# Shaping a minibinder against an Mrr domain protein

A tryptophan sits in a proline-rich loop of the target, a type IV restriction endonuclease Mrr domain-containing protein from Bacteroidota. That loop, a short helix and an exposed strand edge form the site for a 65-residue minibinder.

Target sequence: MKKMPDNIEISPEEFEKLVHEYLLEAGKGLKKFEAVHDVKMQAHDGTYQIDIKATFEAINCDIVILIECKRHSAPIKREIVQVLNDKVRSLGAHKGILFSTSPFQGGAKTYAQEHGIATVQLIEGRFTYVTKAAGEQEFNPPFWANIPKYVGQFEYASGSYYLLQPGYIDKLSEFIFIDGKEYQKN

Starting binder: MTFEEVVEKYKDIIGDMPFVVEVTDDEGRTTNYQLYREGDIIKAYIITYDENGNMLKLTETEKLN

Backbone model:
């Protein structure tokens, strides 16, 4: 929390494009995988706006994953995750993913984990490093490290994150897939 | 090598200034441990890299001394 800048240098269009690229890579091995922007979906209780709808086929069923992108300056509260979860339930989707440019509050993380919603914070890669020296904070990565412009922090346990970038998206793929074994059978 | 094993190995020299340990496994993955004391607590900031230097995961954790 305390090491992150208030604003990430990414436009709304760049943010959504990056998220879409993550999803396309994550779904690459799935049958009929598709990720569609700006979708309106009908349920018995009304029409819902979805930032990205991802779908794929498994066991002769269409699997639906709902993705929301939040470019906020303020931390993500539980109620924002609750809105996504409500959409997942009302639309009969399987899972949700919430991408944010700001950190998630503890209550939001707990709620998301209990309801099968992944939380991914996008940060600038240069801020993944912290070196504390004499009361100062410095960002000094090892000289051999390849530091991408952006990194997705996918929290899987308190204080523990998979670091997502193109080519290194496997953990998001694992979250998306109910049973990847059915596609990996000969 | 685990976080607990690293702490046990270096506990006598971990002070309030950051102490950095890098451990590379047989697959060429490097784990970078940044360790320092705050009172009775050893705090850690841990990043794992693949053999090409790309970041895989990050853990912030601590151990009561």
């Amino acid at each position: 929390m305390k090491k992150m800048p208030d604003n990430i240098e990414i436009s709304p269009e760049e943010f959504e494009k990056l998220v879409h690229e993550y999803l396309l890579e994550a779904g690459k091995g799935l049958k009929k995988f598709e990720a569609v922007h700006d979708v309106k979906m009908q349920a018995h209780d009304g029409t819902y706006q979805i930032d990205i709808k991802a779908t794929f086929e498994a066991i002769n069923c269409d699997i639906v994953i709902l993705i929301e992108c939040k470019r906020h300056s303020a931390p993500i509260k539980r109620e924002i995750v609750q809105v996504l979860n409500d959409k997942v339930r009302s639309l009969g989707a399987h899972k949700g993913i919430l991408f944010s440019t700001s950190p998630f509050q503890g209550g939001a993380k707990t709620y998301a984990q209990e309801h099968g919603i992944a939380t991914v914070q996008l940060i600038e890669g240069r801020f993944t490093y912290v070196t504390k020296a004499a009361g100062e904070q410095e960002f000094n990565p090892p000289f051999w490290a390849n530091i991408p412009k952006y990194v997705g922090q996918f929290e899987y346990a308190s204080g523990s994150y998979y670091l997502l970038q193109p080519g290194y998206i496997d953990k998001l793929s694992e979250f998306i897939f109910i049973d990847g074994k059915e596609y990996q059978k000969n | 090598m685990t976080f607990e094993e690293v702490v046990e190995k270096y506990k006598d020299i971990i002070g309030d200034m950051p102490f950095v340990v890098e451990v590379t496994d047989d697959e060429g993955r490097t784990t970078n441990y940044q360790l320092y004391r705050e009172g009775d607590i050893i705090k850690a900031y841990i990043i794992t890299y693949d053999e090409n230097g790309n970041m895989l995961k990050l853990t912030e954790t601590e151990k009561l001394n």

Every structure and effect reported here is computed, not measured. Each step makes substitutions in the template, the best design so far. Residues numbered above 65 always belong to the target.

## Step 1: Y45R+M55I

Q: What comes of Y45R in the binder's third strand and M55I in the following loop?

A: Predicted affinity falls sharply, and no reliable complex emerges. Tyr45 had hydrogen-bonded to the Thr128 backbone and touched Tyr129 and Val130, while Met55 nestled among Thr128, Ile147, Pro148 and Leu163. Losing either the ring or the flexible methionine could be responsible.

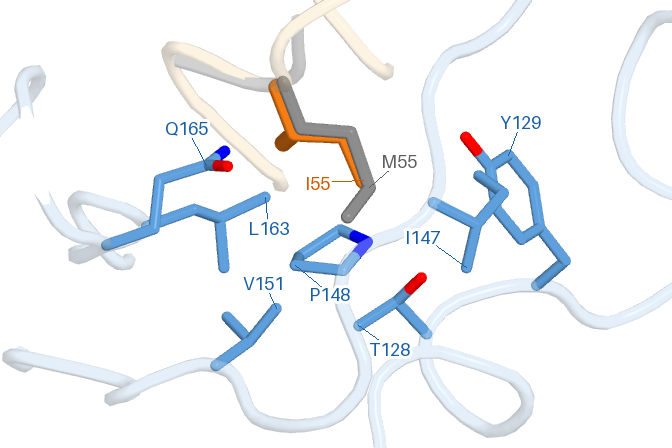
M55I overlaid on the earlier pose (old side chain gray, new orange), with target residues including Thr128, Ile147 and Leu163 in blue. In every panel, a dashed line is a polar contact in that particular model; the description keeps to bonds found in a majority of the models.

## Step 2: Q34L

Q: How does Q34L fare in the second strand?

A: It is predicted to bind far worse, with no dependable placement. Leucine cannot make Gln34's hydrogen bonds to the Val130 and Lys132 backbone, which may matter in this template.

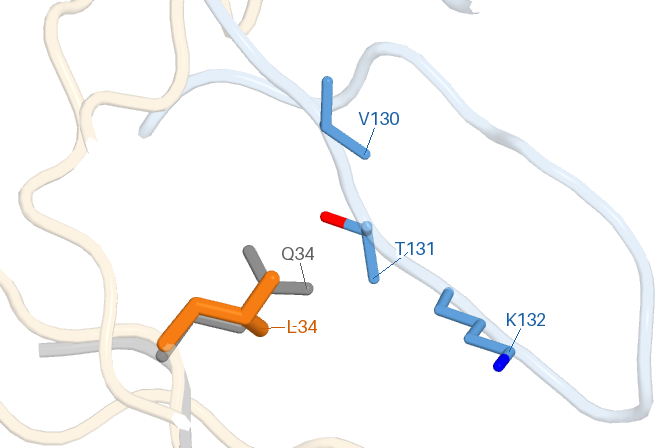
Q34L overlaid on the earlier pose, beside target Val130, Thr131 and Lys132.

## Step 3: M17K+N54Y

Q: What do the loop substitutions M17K+N54Y do?

A: Predicted affinity rises, making this the template. Tyr54 gives up asparagine's hydrogen bond to Tyr168 but lies against both Tyr168 and Asn146. Lys17 grazes Gln137, where methionine had no steady partner. Elsewhere, Tyr36 gains Ala133 and Gln34 loses its Val130 bond. Aromatic packing may explain the gain, though neither substitution is tested alone.

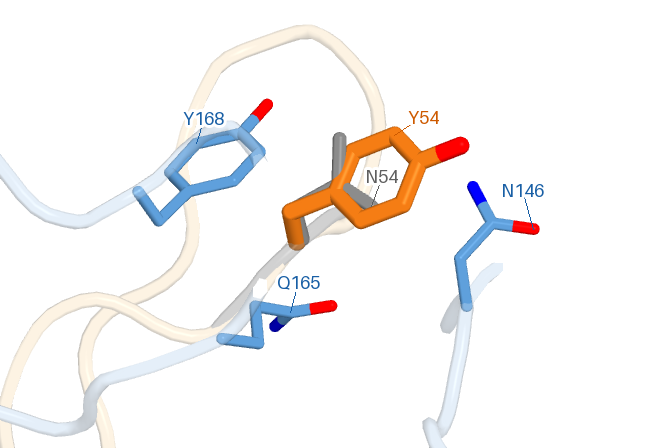
N54Y with target Asn146, Gln165 and Tyr168.

## Step 4: Y36M+N52F

Q: What follows from Y36M in the second strand and N52F in a loop?

A: The pair underperforms badly in silico, leaving the binding mode uncertain. Tyr36 had rested on Ala133, and Asn52's backbone had bonded to Asn146. Phenylalanine might distort that turn, but the missing tyrosine is also a suspect.

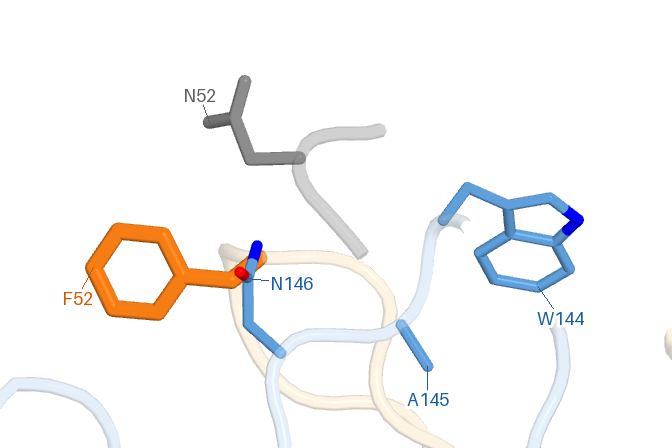
N52F overlaid on the earlier pose, near target Trp144, Ala145 and Asn146.

## Step 5: Y45F+Y49V

Q: How does the third strand respond to Y45F+Y49V?

A: Predicted affinity decreases steeply, and the modelled complex is unreliable. Both hydroxyls disappear: Tyr45's had bonded to the Thr128 backbone and Tyr49's to Tyr129. Valine also lacks the ring that met Tyr129, Pro142, Trp144 and Ala145.

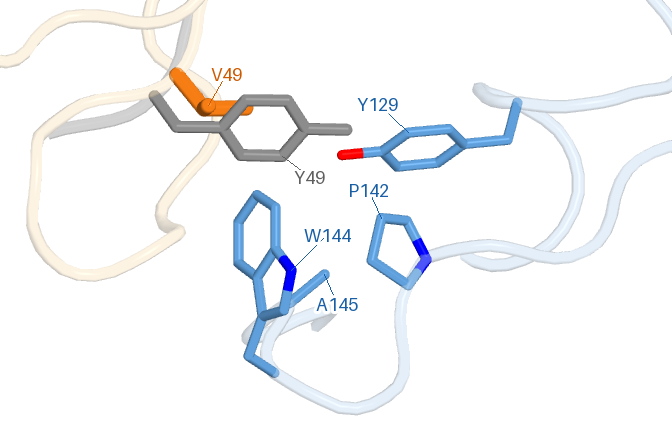
Y49V with target Tyr129, Pro142, Trp144 and Ala145.

## Step 6: Q34L

Q: What does Q34L do now that the template carries M17K+N54Y?

A: It is again expected to hurt greatly, with no trustworthy pose. Here Gln34 simply leans on Thr131, so lost hydrogen bonds to the target cannot explain the result.

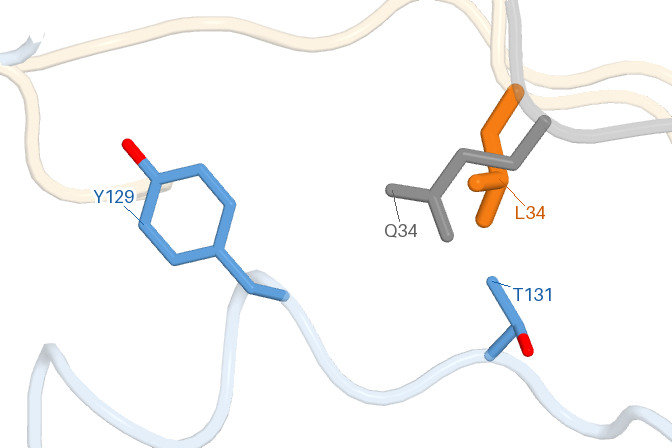
Q34L overlaid on the earlier pose, beside target Tyr129 and Thr131.

## Step 7: Y49V+Y54S

Q: What happens when Y49V+Y54S shrinks two binder tyrosines?

A: The design is predicted to bind much worse and cannot be placed with confidence. It loses the ring facing the Trp144 loop and the ring against Asn146 and Tyr168, probably sacrificing buried surface.

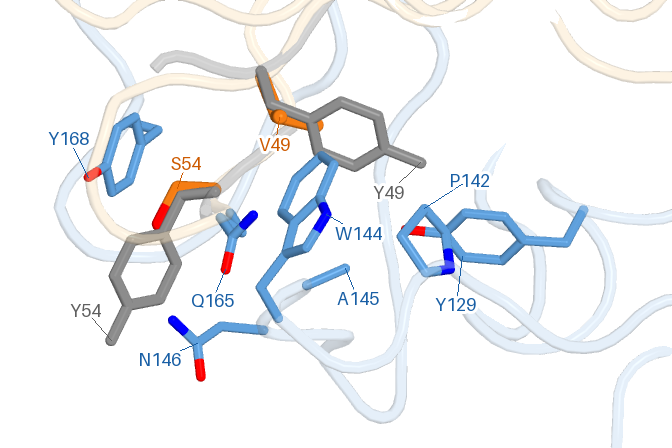
Y49V+Y54S overlaid on the earlier pose, with target residues including Tyr129, Trp144, Asn146 and Tyr168.

## Step 8: D16A+E22A

Q: What is the effect of removing two acidic side chains with D16A+E22A?

A: Predicted affinity falls a long way, with no convincing pose. Asp16, in a loop, had only brushed Ala134, and Glu22, in the first strand, had skimmed Pro142 and Trp144. Such light contacts do not explain the loss.

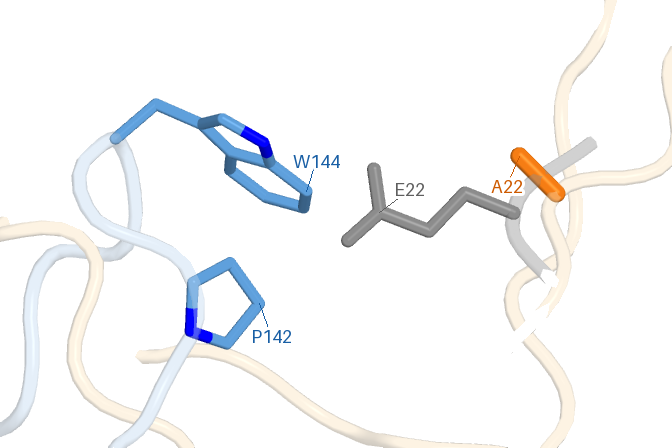
E22A overlaid on the earlier pose, near target Pro142 and Trp144.

## Step 9: Y45Q+L58T

Q: How do the polar substitutions Y45Q+L58T fare in the third and fourth strands?

A: They underperform in silico. Gln45 keeps the bond to the Thr128 backbone but loses tyrosine's packing against Thr128 and Thr131. Thr58 retains leucine's contacts with Tyr161 and Leu163, although a small polar residue may cover these hydrophobic partners less well.

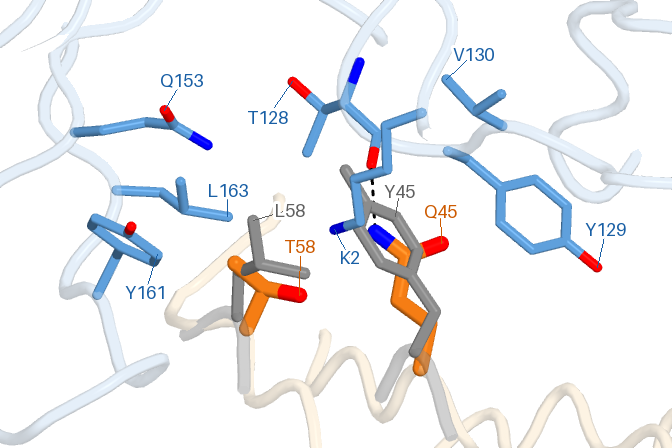
Y45Q+L58T with target residues including Thr128, Val130, Tyr161 and Leu163.

## Step 10: Y36R+K57D

Q: What results from changing charges with Y36R+K57D?

A: Predicted affinity decreases. Arg36 finds no steady partner where tyrosine met Ala133, while Asp57, in the fourth strand, touches Tyr162 as lysine did. Tyr49 and Met55 both lose their packing against Tyr129, so a looser fit may be the cause.

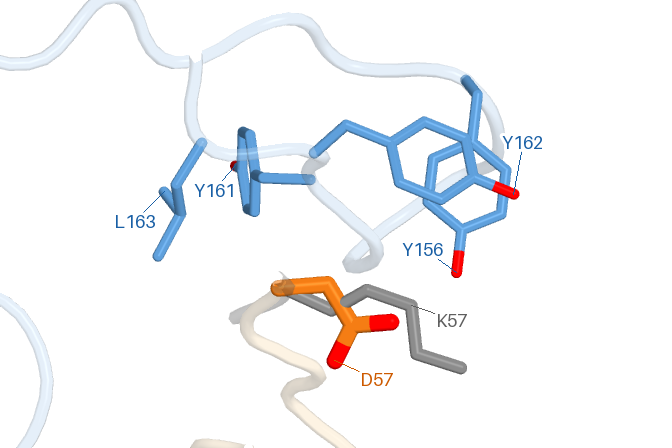
K57D with target Tyr156, Tyr161, Tyr162 and Leu163.

## Step 11: Y49V

Q: What does Y49V do by itself?

A: It is predicted to bind far worse. Valine reaches only Trp144, losing the Tyr129 hydrogen bond and the packing against Tyr129, Pro142 and Ala145. Tyrosine apparently bridges the target's helix and loop, and its removal could suffice to explain steps 5 and 7.

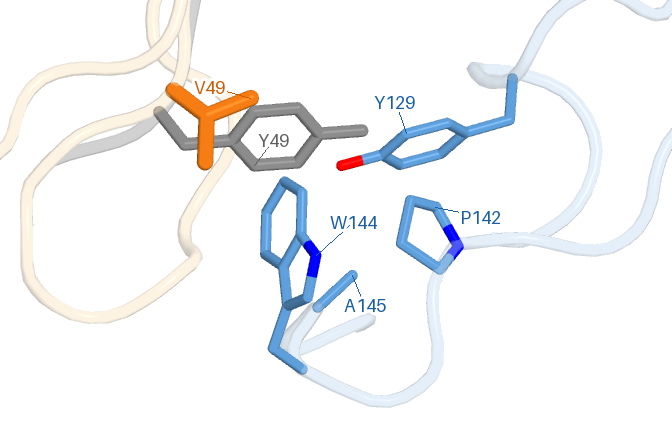
Y49V beside target Tyr129, Pro142, Trp144 and Ala145.

## Step 12: Y45K

Q: How does Y45K, exchanging a ring for a flexible amine, compare?

A: It outperforms the template in silico and replaces it. Lys45 gives up packing against Thr128 and Thr131 but hydrogen-bonds to the backbone of Val130 as well as Thr128. Its charged tip plausibly suits the carbonyls exposed at the end of the target's helix. Elsewhere, Leu58 gains Thr128 and Thr59 bonds to Ser160.

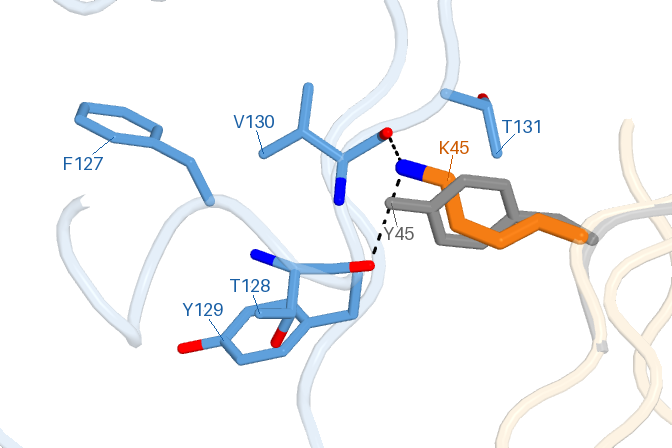
Y45K with target residues Phe127 through Thr131.

## Step 13: D16A+Q34L

Q: With Lys45 in place, what does D16A+Q34L do?

A: Predicted affinity increases, and both substitutions are carried forward. Leu34 keeps glutamine's contacts with Thr131 and Phe139 and adds Tyr129. Ala16 grazes Ala133, where aspartate had no steady contact. Asn32 now bonds to Tyr129 and Glu22 settles against Trp144, though Tyr49 loses Pro142.

Unlike in steps 2 and 6, position 34 already touches Phe139, so its surroundings may now suit leucine. D16A could also contribute, and the two effects cannot be separated.

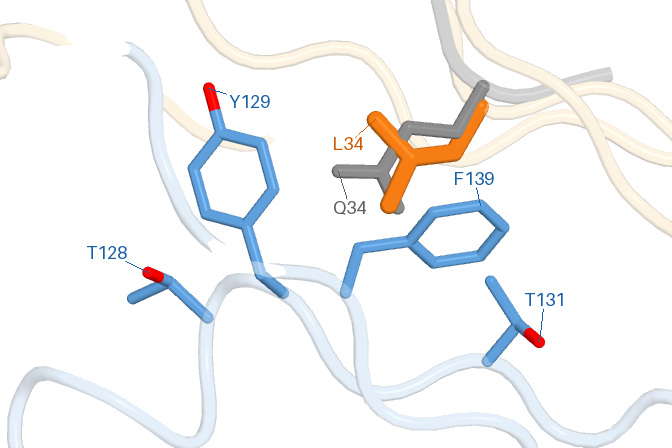
Q34L with target Thr128, Tyr129, Thr131 and Phe139.

## Step 14: F19V+L58T

Q: What comes of F19V+L58T in the first and fourth strands?

A: The pair is expected to hurt severely, and the pose shifts. Val19 loses phenylalanine's faint contact with Phe139. Thr58 keeps its backbone bond to Tyr161 but no longer packs against Thr128, Tyr161 or Leu163. This echoes step 9, although F19V might also disturb the binder's own fold.

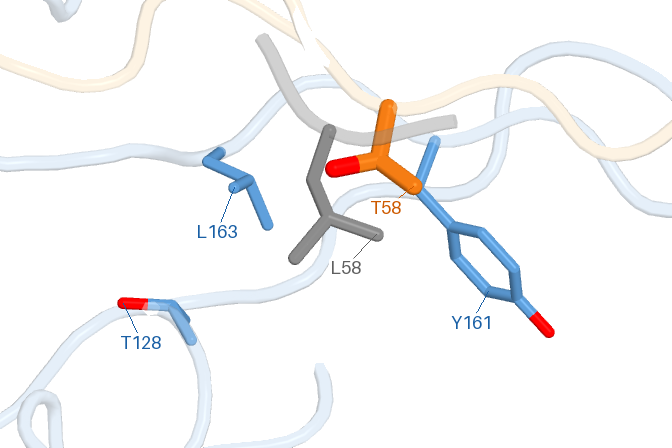
L58T with target Thr128, Tyr161 and Leu163.

## Step 15: Y36W

Q: What does the larger ring of Y36W change?

A: Predicted affinity is about level, so the template stays. Trp36 keeps tyrosine's contacts with Thr131 and Ala133 but not Lys132, suggesting that either ring can cover this stretch of loop.

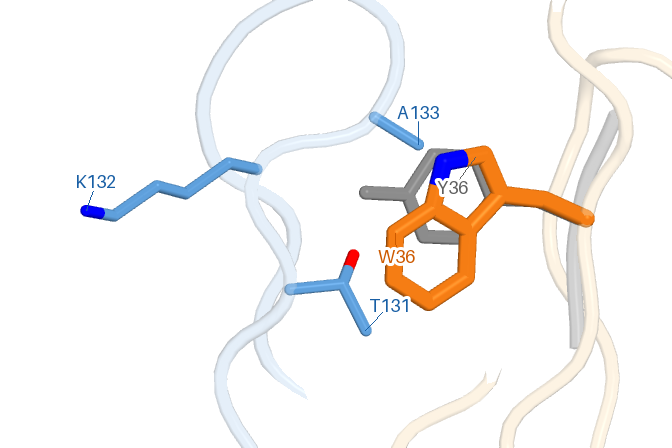
Y36W with target Thr131, Lys132 and Ala133.

## What this target wants

The best design comes from step 13. It carries D16A+M17K+Q34L+Y45K+N54Y, has a confidently modelled interface and is predicted to bind far better than the start.

Final binder: MTFEEVVEKYKDIIGAKPFVVEVTDDEGRTTNYLLYREGDIIKAKIITYDENGYMLKLTETEKLN

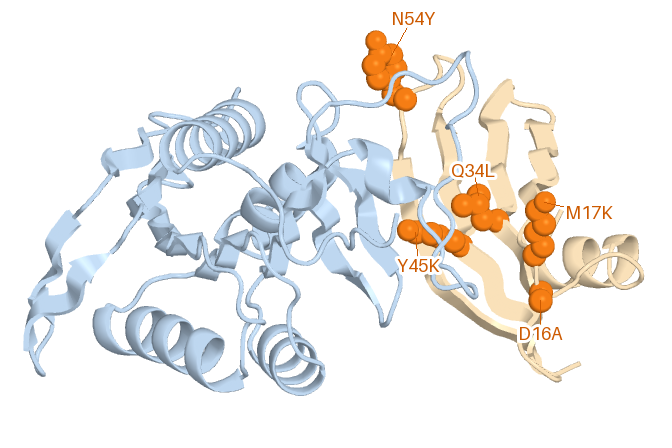
The final complex, with the target pale blue, the binder pale orange and side chains that differ from the start as orange spheres.

The predictions favor a binder whose fourth strand pairs with the target's edge, joining the backbones of Leu56, Leu58 and Glu60 to Leu163, Tyr161 and Gly159. The clearest side-chain preferences are tyrosine at binder position 49, spanning Tyr129 and the Trp144 loop, and lysine at 45, bonding to the backbone of Phe127, Thr128 and Val130.

Less directly, they favor hydrophobic Met55 and Leu58 near Leu163, tyrosine at 54 against Tyr168, and an aromatic ring at 36. Leucine at 34 is favored only in the design that also has Lys45 and Ala16. They argue against valine at 49 and, on paired evidence alone, against threonine at 58 or removing the ring at 36.